# Mutations in an antibody Fv modelled against Protein GVQW3-like

The target was Protein GVQW3-like from Ecdysozoa, and the sequence used may represent a single domain of it.

Target sequence: MDKIEHRAVIKYLNLKGLTPKAIHEDMSATLGESAPSYATVKNWVAEFKRGRETIQDEARSGRPSTAPLINSKKKL

Starting Fv: VH: DVQLQESGPSLVKPSQTLSLTCSVTGDSISTDIWSWIRKFPGNRLEYMGYVLDGNVPYYNPSLKSRISITRDTSKNQYYLDLNSVTTEDTATYYCANDDLEYWGQGTLVTVSA VL: DIVLTQSPATLSVTPGNSVSLSCRASQSVGSFLHWYQQKSHESPRLLIKAASERASGIPSRFSGSGSGTDFTLSINSVETEDFGMYFCQQSYKNNSTFGGGTKLEIK

Predicted starting complex, target first:
């Protein structure tokens, strides 16, 4: 399970009202060594509680900096 | 070892704001979840809420937005503000870490005219 | 809210005997059920985390069992320092809740 998939699971479980600790232990029981760290779970819970809706990495798009800003207003 | 210590007034008048400070030593508050709990007369415990990274809180719905939990990482302190108190808010207030493994000594706050 | 019901409310025991304390949750909390001891004028002390894991420094006479909705704290061969209040707490949901407590007292 990659980082984006981890974030989706964290987002869902946070909406269900689970504590960050319960989210982390649930994911660890299922994913074992590939589970996100507790620190990662806490950070993403904070982001989602603060109102972040996206799970994507914005800093790693790979697009040229001189490209037109055609998609600059996209939101997921 | 982590140590927590509550401080603030022991007597608050009805309708005022109860304000408490938790001072933390032995760990940084910037990377963890920090909680407030209170114990009423008669041994009933109530989880009040927590603050996590970026001053993002969770609050017990029973406190009806009267509560604010914030932190100041430069002082390694976090805070409880409880607005519009009544005598039913008389309790011993505890700060505690994420797993409720480390607790402060508790501070009794009496709400009385 | 997840209601935790502890029984009995008071348990009288002669030192040296063993006891079991019950905590029942109104809905499943998985293994996210923890046990605390609180003596007079002291802060709560974590005894058992995650239903069955003894906290650091807790004597082996304390043990926990259960999952879901039905949990037990067992104290084998009660000692005089064990008398006091015992609380369960669930940390499955953000609105964490405590049980009403069991008072363990000398018979």
């Amino acid at each position: 399970m990659d980082k984006i998939e981890h974030r989706a699971v964290i987002k869902y479980l946070n909406l269900k009202g689970l504590t960050p600790k319960a989210i982390h232990e649930d994911m660890s029981a299922t994913l074992g060594e590939s589970a996100p760290s507790y620190a990662t779970v806490k950070n993403w819970v904070a982001e989602f509680k603060r109102g972040r809706e996206t799970i994507q990495d914005e800093a790693r798009s790979g697009r040229p900096s001189t490209a037109p800003l055609i998609n600059s207003k996209k939101k997921l | 070892d982590v140590q927590l210590q509550e401080s603030g007034p022991s007597l608050v008048k009805p309708s005022q704001t109860l304000s408490l400070t938790c001072s933390v030593t032995g760990d940084s508050i910037s990377t963890d979840i920090w909680s407030w709990i209170r114990k009423f007369p008669g041994n009933r415990l109530e989880y009040m809420g927590y603050v996590l990274d970026g001053n993002v809180p969770y609050y017990n719905p029973s406190l009806k937005s009267r509560i604010s939990i914030t932190r100041d990482t430069s002082k390694n302190q976090y805070y409880l503000d409880l607005n519009s108190v009544t005598t039913e808010d008389t309790a011993t207030y505890y700060c505690a870490n994420d797993d409720l493994e480390y607790w402060g000594q508790g501070t009794l706050v009496t709400v009385s005219a | 809210d997840i209601v935790l019901t502890q029984s009995p409310a008071t348990l009288s025991v002669t030192p040296g005997n063993s006891v079991s304390l019950s905590c029942r949750a109104s809905q499943s909390v998985g293994s996210f059920l923890h046990w605390y001891q609180q003596k007079s004028h002291e802060s709560p002390r974590l005894l058992i985390k995650a239903a069955s894991e003894r906290a650091s420094g807790i004597p082996s006479r304390f043990s926990g069992s259960g999952s879901g909705t039905d949990f037990t704290l067992s104290i084998n061969s009660v000692e005089t320092e064990d008398f006091g209040m015992y609380f369960c707490q669930q940390s499955y949901k953000n609105n964490s809740t405590f049980g009403g407590g069991t008072k363990l007292e000398i018979k």

Residues are numbered sequentially along each chain, without an antibody numbering scheme. The site comprised a target loop, Gly17 to Thr19, and helical surfaces bearing Pro20 to Glu25 and Tyr38 to Arg50. Initially, the light chain lay against the loop and the adjoining helix, while the heavy chain covered Pro20 and the later stretch. All structures and binding changes described here are computational predictions, not experimental observations. Each design was compared with the template, meaning the best design up to that point.

## Heavy-chain T31H/L52Q/D99K

With T31H/L52Q/D99K, predicted binding was far weaker. In the template, the Thr31 backbone hydrogen-bonded to target Lys42, Leu52 packed against target Ala46, and Asp99 grazed target Lys21. Placing a lysine near Lys21 may have caused repulsion, but the variant had no reliable pose and the mutations could not be separated.

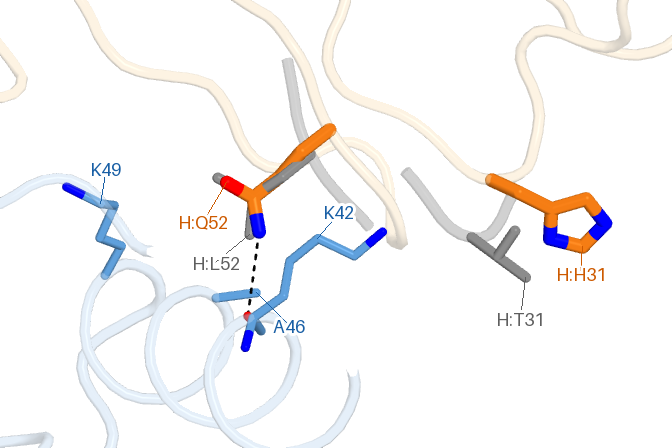
Heavy-chain L52Q and T31H near target Lys42, Ala46 and Lys49, with old side chains gray, new ones orange and target residues blue. Dashes in these pictures mark polar contacts in a single prediction; the text counts only contacts that most of the models share.

## Heavy-chain D53P/D98E and light-chain N94G

The calculation strongly disfavored D53P/D98E/N94G, and the binding mode became uncertain. Heavy-chain Asp53 had only skimmed the target, whereas Asp98 had hydrogen-bonded to target Tyr38. Light-chain Asn94 had bonded to the backbone of target Gly17 and Leu18 and packed against Thr19. Glycine cannot supply those side-chain interactions, although any of the mutations could have contributed.

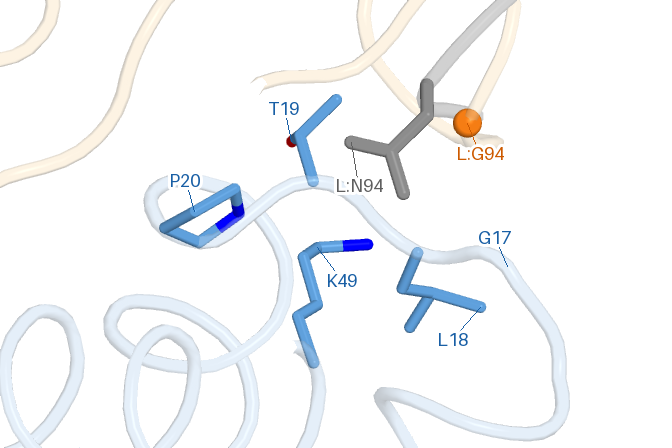
Light-chain N94G, overlaid on the template pose, beside target Gly17 to Pro20 and Lys49.

## Heavy-chain D32W/D99W and light-chain Y92I

D32W/D99W/Y92I was far inferior by the score and could not be placed with confidence. It removed the heavy-chain Asp32 salt bridge to target Lys42, the Asp99 charge near target Lys21, and the light-chain Tyr92 ring that rested on target Leu18 and Ala22. Lost charge pairing, added bulk and altered packing were all possible causes.

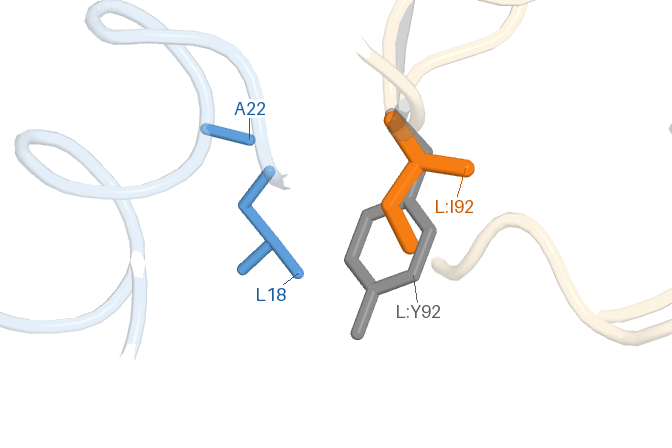
Light-chain Y92I, overlaid on the template pose, beside target Leu18 and Ala22.

## Heavy-chain D98L

D98L alone was expected to hurt binding severely. Asp98, in CDR-H3, had hydrogen-bonded to target Tyr38 and lay near Lys42. No dependable pose emerged, but leucine can neither accept that bond nor offset a positive charge, suggesting that this pocket needed a polar, probably acidic, partner.

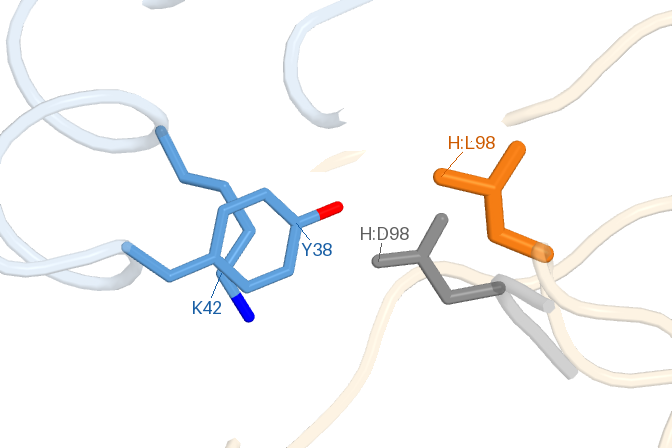
Heavy-chain D98L, overlaid on the template pose, beside target Tyr38 and Lys42.

## Heavy-chain D98H and light-chain S91K

Predicted binding fell sharply with D98H/S91K, leaving the pose unresolved. Histidine replaced the carboxylate bonded to target Tyr38, and lysine replaced a small residue whose backbone bonded to target Thr19. Both made the binder less complementary in charge to a lysine-rich surface, a plausible but unproven explanation.

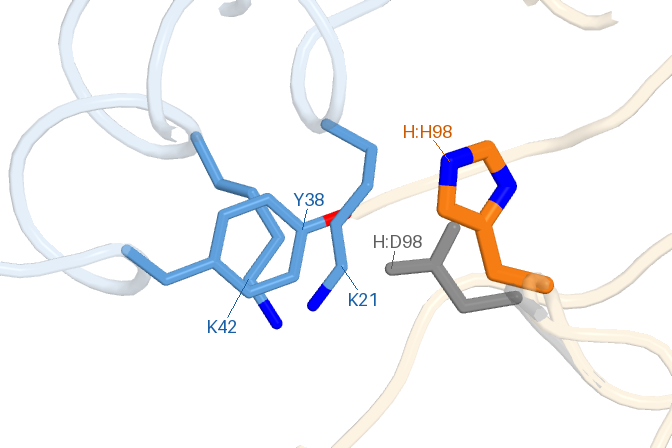
Heavy-chain D98H, overlaid on the template pose, beside target Lys21, Tyr38 and Lys42.

## Light-chain F32L

The calculation favored F32L, which became the template. Phe32, in CDR-L1, had packed against target Lys21, Ala22 and Glu25. Leucine kept the first two contacts but no longer reached Glu25, and light-chain Lys93 gained a hydrogen bond to the backbone of target Lys16. The smaller side chain perhaps fitted the helix without pressing a nonpolar ring against a carboxylate.

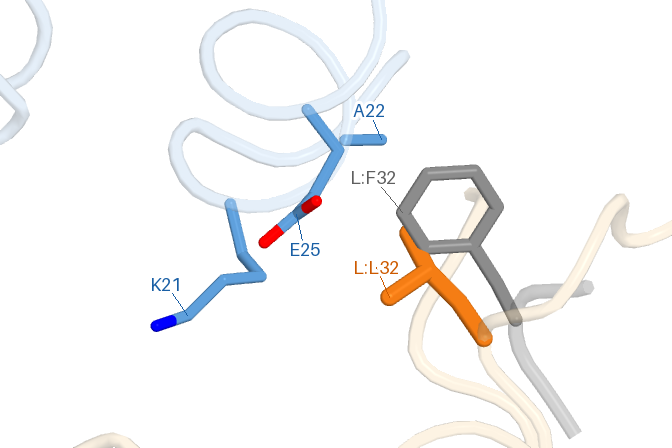
Light-chain F32L beside target Lys21, Ala22 and Glu25.

## Light-chain G30S/K93L

G30S/K93L gave stronger predicted binding and was carried forward. Ser30 hydrogen-bonded to target Glu25, where glycine had made no steady contact. Leu93 retained packing against target Leu18 but gave up the lysine's contacts with Lys16 and Gly17, and heavy-chain Asp98 lost its packing against target Tyr38. The gain could have come from the new bond or from giving Leu18 an uncharged, hydrophobic neighbor.

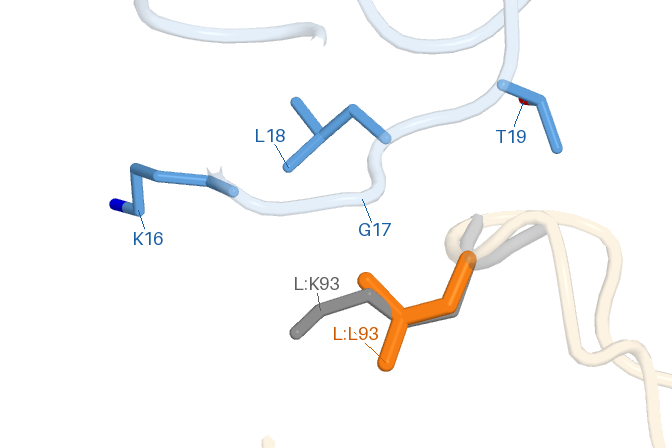
Light-chain K93L beside target Lys16 to Thr19.

## Heavy-chain D27W/I33W and light-chain N94E

D27W/I33W/N94E was superior by the score and became the next template. Heavy-chain position 27 made no steady contact before or after. Trp33 preserved the isoleucine's packing against target Pro20 and Lys42 and extended it to Val45, Ala46 and Lys49. Light-chain Glu94 kept the backbone bond to target Gly17, exchanging the asparagine's other loop hydrogen bonds for a salt bridge to Lys49.

The surrounding heavy chain also adjusted. Tyr50 bonded to target Lys49, Asp98 paired with Lys42, Leu52 shifted from Val45 and Ala46 toward Lys49, and Val56 left Ala46. Broader packing and better charge pairing were both plausible sources of the gain.

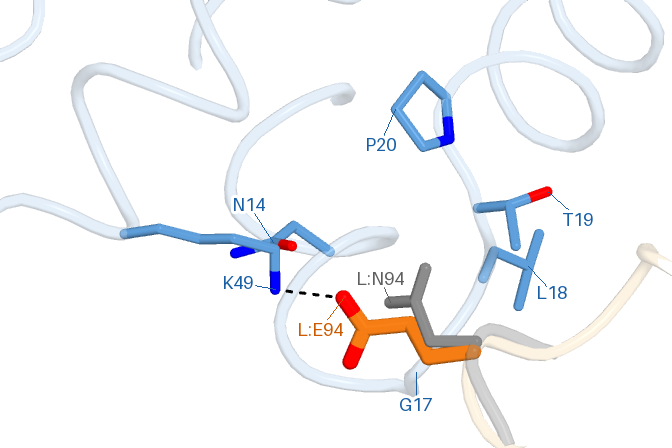
Light-chain N94E beside target Asn14, Gly17 to Pro20 and Lys49.

## Light-chain E94L

E94L weakened predicted binding. Leucine kept the backbone bond to target Gly17 and packed against the loop and Lys49, but the salt bridge disappeared, as did the heavy-chain Tyr50 bond to Lys49 and the light-chain Leu93 contact with Leu18. Even a new bridge between heavy-chain Asp53 and target Arg50 did not compensate. Lys49 apparently preferred a charged partner to extra nonpolar contact.

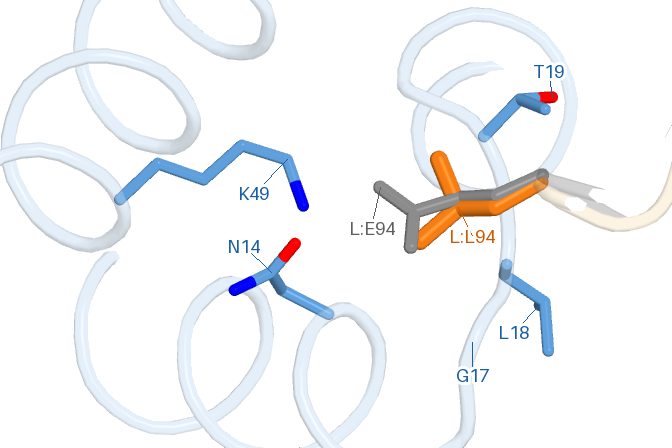
Light-chain E94L beside target Asn14, Gly17 to Thr19 and Lys49.

## Light-chain S30D

S30D left predicted binding essentially unchanged, and the template was kept. The serine's hydrogen bond to target Glu25 gave way to a like charge near Glu25 and Asp26, and light-chain Tyr92 lost a bond to target Thr19. A new backbone bond from light-chain Ser31 to Glu25 may have offset these changes.

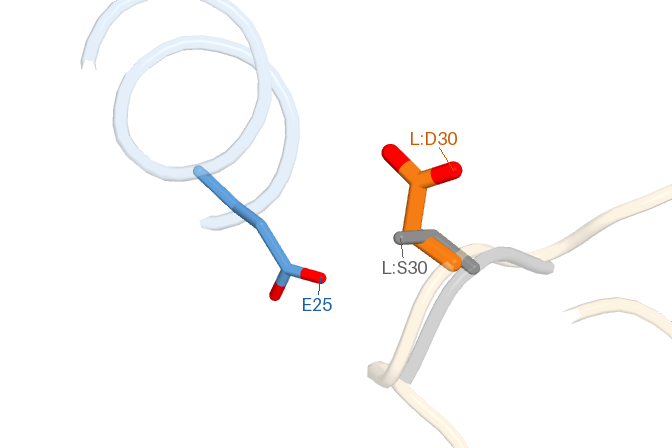
Light-chain S30D beside target Glu25.

## Light-chain S31T

The calculation was indifferent to S31T, which was not retained. Threonine hydrogen-bonded to target Glu25 as serine had, and its extra methyl group brought no evident benefit.

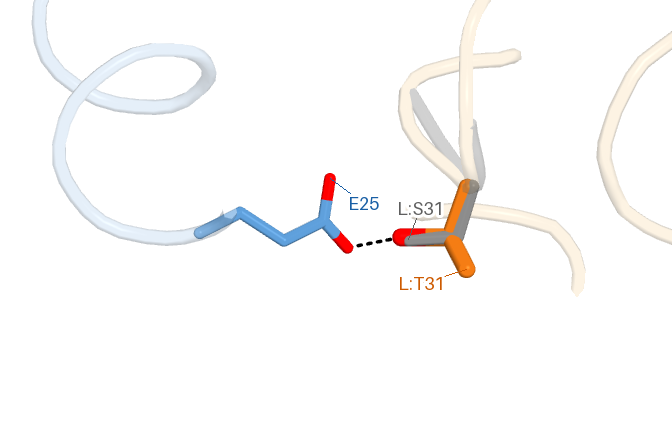
Light-chain S31T beside target Glu25, with the template overlaid on the new pose.

## Heavy-chain L52D

L52D was expected to hurt binding. Leu52, in CDR-H2, had packed against target Lys49 and Arg50, whereas aspartate only brushed Ala46 and Arg50 and formed no salt bridge. Heavy-chain Trp33 lost contact with Ala46 and Tyr50 lost its bond to Lys49, while light-chain Glu94 shifted toward target Asn14 and Thr19. Despite the nearby positive charges, this position seemed to serve by packing against the long aliphatic stems of those basic residues.

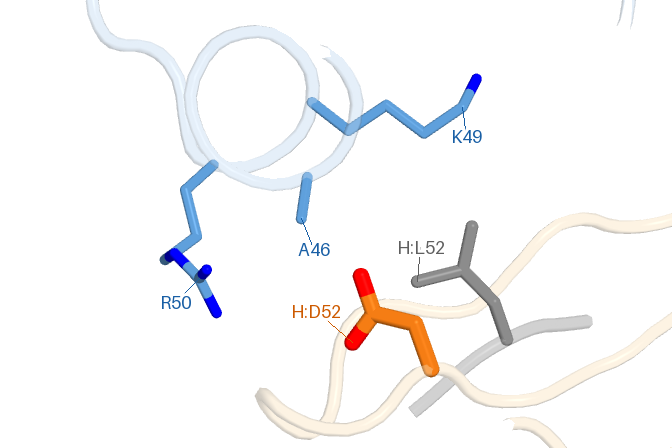
Heavy-chain L52D beside target Ala46, Lys49 and Arg50.

## Heavy-chain W33F/D99H and light-chain Y92A

The calculation heavily disfavored W33F/D99H/Y92A. Of the tryptophan's target contacts, heavy-chain Phe33 retained only Pro20, and His99 lost the salt bridge that Asp99 made with target Lys21. Light-chain Ala92 kept a backbone bond to target Thr19 but no longer covered Leu18 and Ala22. New heavy-chain contacts with Ala46 and Arg50 evidently fell short of replacing these losses, whose individual costs remained unknown.

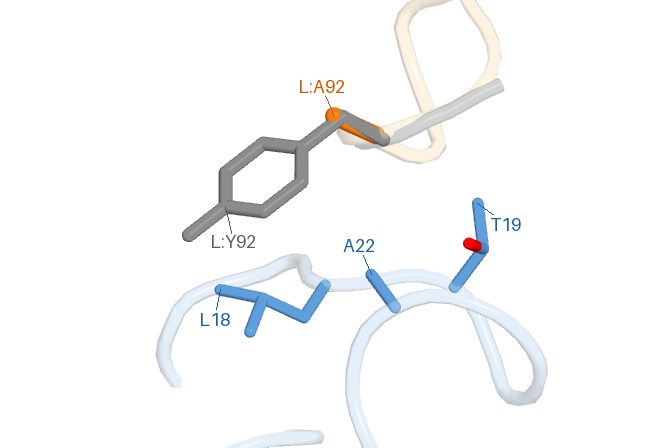
Light-chain Y92A beside target Leu18, Thr19 and Ala22.

## Light-chain S31M

S31M scored level with the template and was not adopted. Methionine made only glancing contact with target Glu25, so the serine's hydrogen bond appeared dispensable, perhaps because water competes well for polar groups at the edge of an interface.

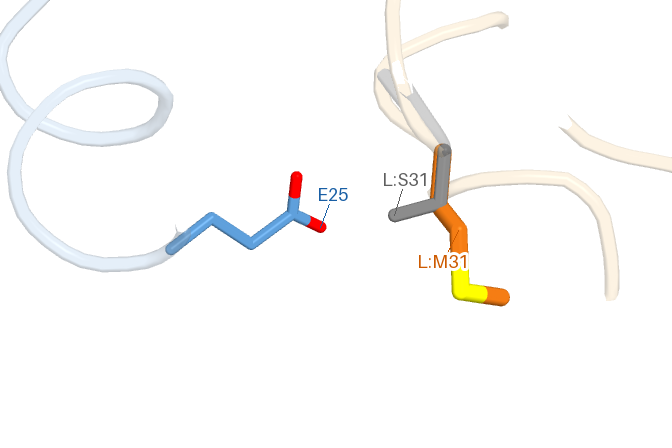
Light-chain S31M beside target Glu25.

## Light-chain L32G/L93T/E94M

Predicted binding was much weaker for L32G/L93T/E94M. Gly32 lost the packing against target Lys21 and Ala22, and Thr93 only grazed the loop where leucine had rested on Leu18. Met94 kept the backbone bond to Gly17 and touched Asn14 and Lys49, but could not form the salt bridge. Light-chain Tyr92 also lost a bond to target Thr19. The decline probably reflected several of these losses together.

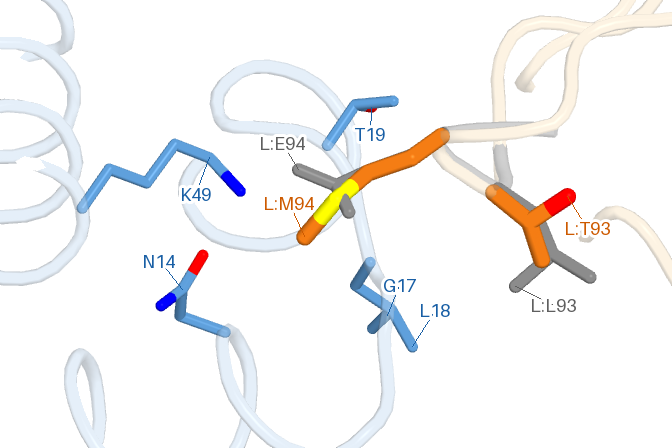
Light-chain E94M and L93T beside target Asn14, Gly17 to Thr19 and Lys49.

## Heavy-chain Y50V and light-chain S30G

Y50V/S30G was expected neither to help nor to hurt, and the template stood. The side-chain hydrogen bonds to target Lys49 and Glu25, respectively, both vanished. The light-chain Ser31 backbone bonded to Glu25 instead, and heavy-chain Leu52 took over Ala46 from Trp33. Neither lost bond seemed essential, hinting that K93L mattered more in the earlier G30S/K93L gain, although it was never tested alone.

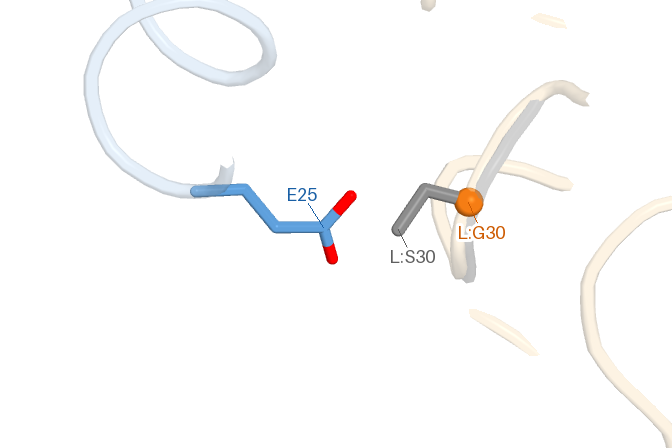
Light-chain S30G beside target Glu25, with the template overlaid on the new pose.

## Light-chain Y92E

Y92E was far inferior by the score, with no trustworthy pose. Tyr92, in CDR-L3, had packed against target Leu18 and Ala22 while its backbone bonded to Thr19. Glutamate presumably put a charge on this nonpolar patch and removed the packing that helped hold the backbone in place.

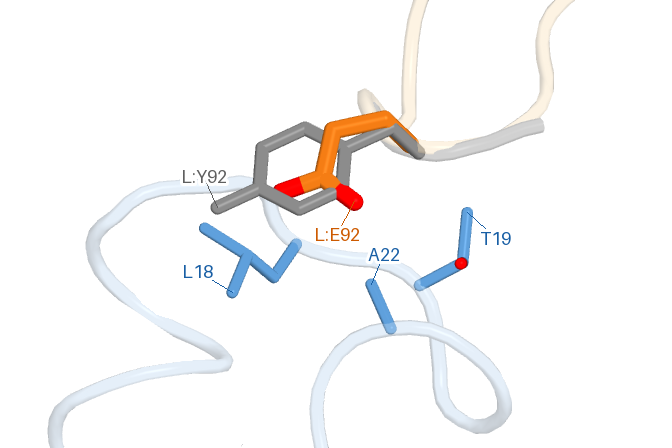
Light-chain Y92E, overlaid on the template pose, beside target Leu18, Thr19 and Ala22.

## The resulting design and the preferences of the target

The best design combined heavy-chain D27W/I33W with light-chain G30S/F32L/K93L/N94E. Its predicted binding was far stronger than that of the starting Fv, and its interface was modelled with confidence.

Final Fv: VH: DVQLQESGPSLVKPSQTLSLTCSVTGWSISTDWWSWIRKFPGNRLEYMGYVLDGNVPYYNPSLKSRISITRDTSKNQYYLDLNSVTTEDTATYYCANDDLEYWGQGTLVTVSA VL: DIVLTQSPATLSVTPGNSVSLSCRASQSVSSLLHWYQQKSHESPRLLIKAASERASGIPSRFSGSGSGTDFTLSINSVETEDFGMYFCQQSYLENSTFGGGTKLEIK

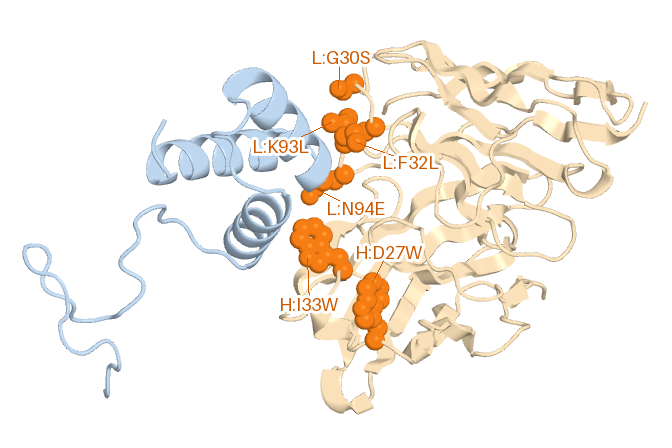
The final complex, with the target pale blue, the binder pale orange and side chains differing from the start shown as orange spheres.

The predictions favored acidic partners for the target's lysines: heavy-chain Asp98 and Asp32 for Lys42, heavy-chain Asp99 for Lys21, and light-chain Glu94 for Lys49. Single mutations supported Asp98 and Glu94, whereas the other two were changed only in combinations. Every design that replaced Asp98 scored far worse, even one with glutamate.

They also favored well-fitted hydrophobic packing. Light-chain Tyr92 covered target Leu18 and Ala22, and light-chain Leu32 suited Lys21 and Ala22 better than phenylalanine. Heavy-chain Leu52 lay along target Lys49 and Arg50. Heavy-chain Trp33, spanning target Pro20 and Lys42 to Lys49, and light-chain Leu93, on Leu18, belonged to favored combinations. Backbone bonds from CDR-L3 to target Gly17 and Thr19 accompanied this packing.

Light-chain positions 30 and 31, facing target Glu25, tolerated varied side chains, and heavy-chain Tyr50 appeared replaceable. The changes to avoid, according to the calculation, were nonpolar replacements for heavy-chain Asp98 or light-chain Glu94, acidic residues at heavy-chain 52 or light-chain 92, and shrinking several packing side chains at once.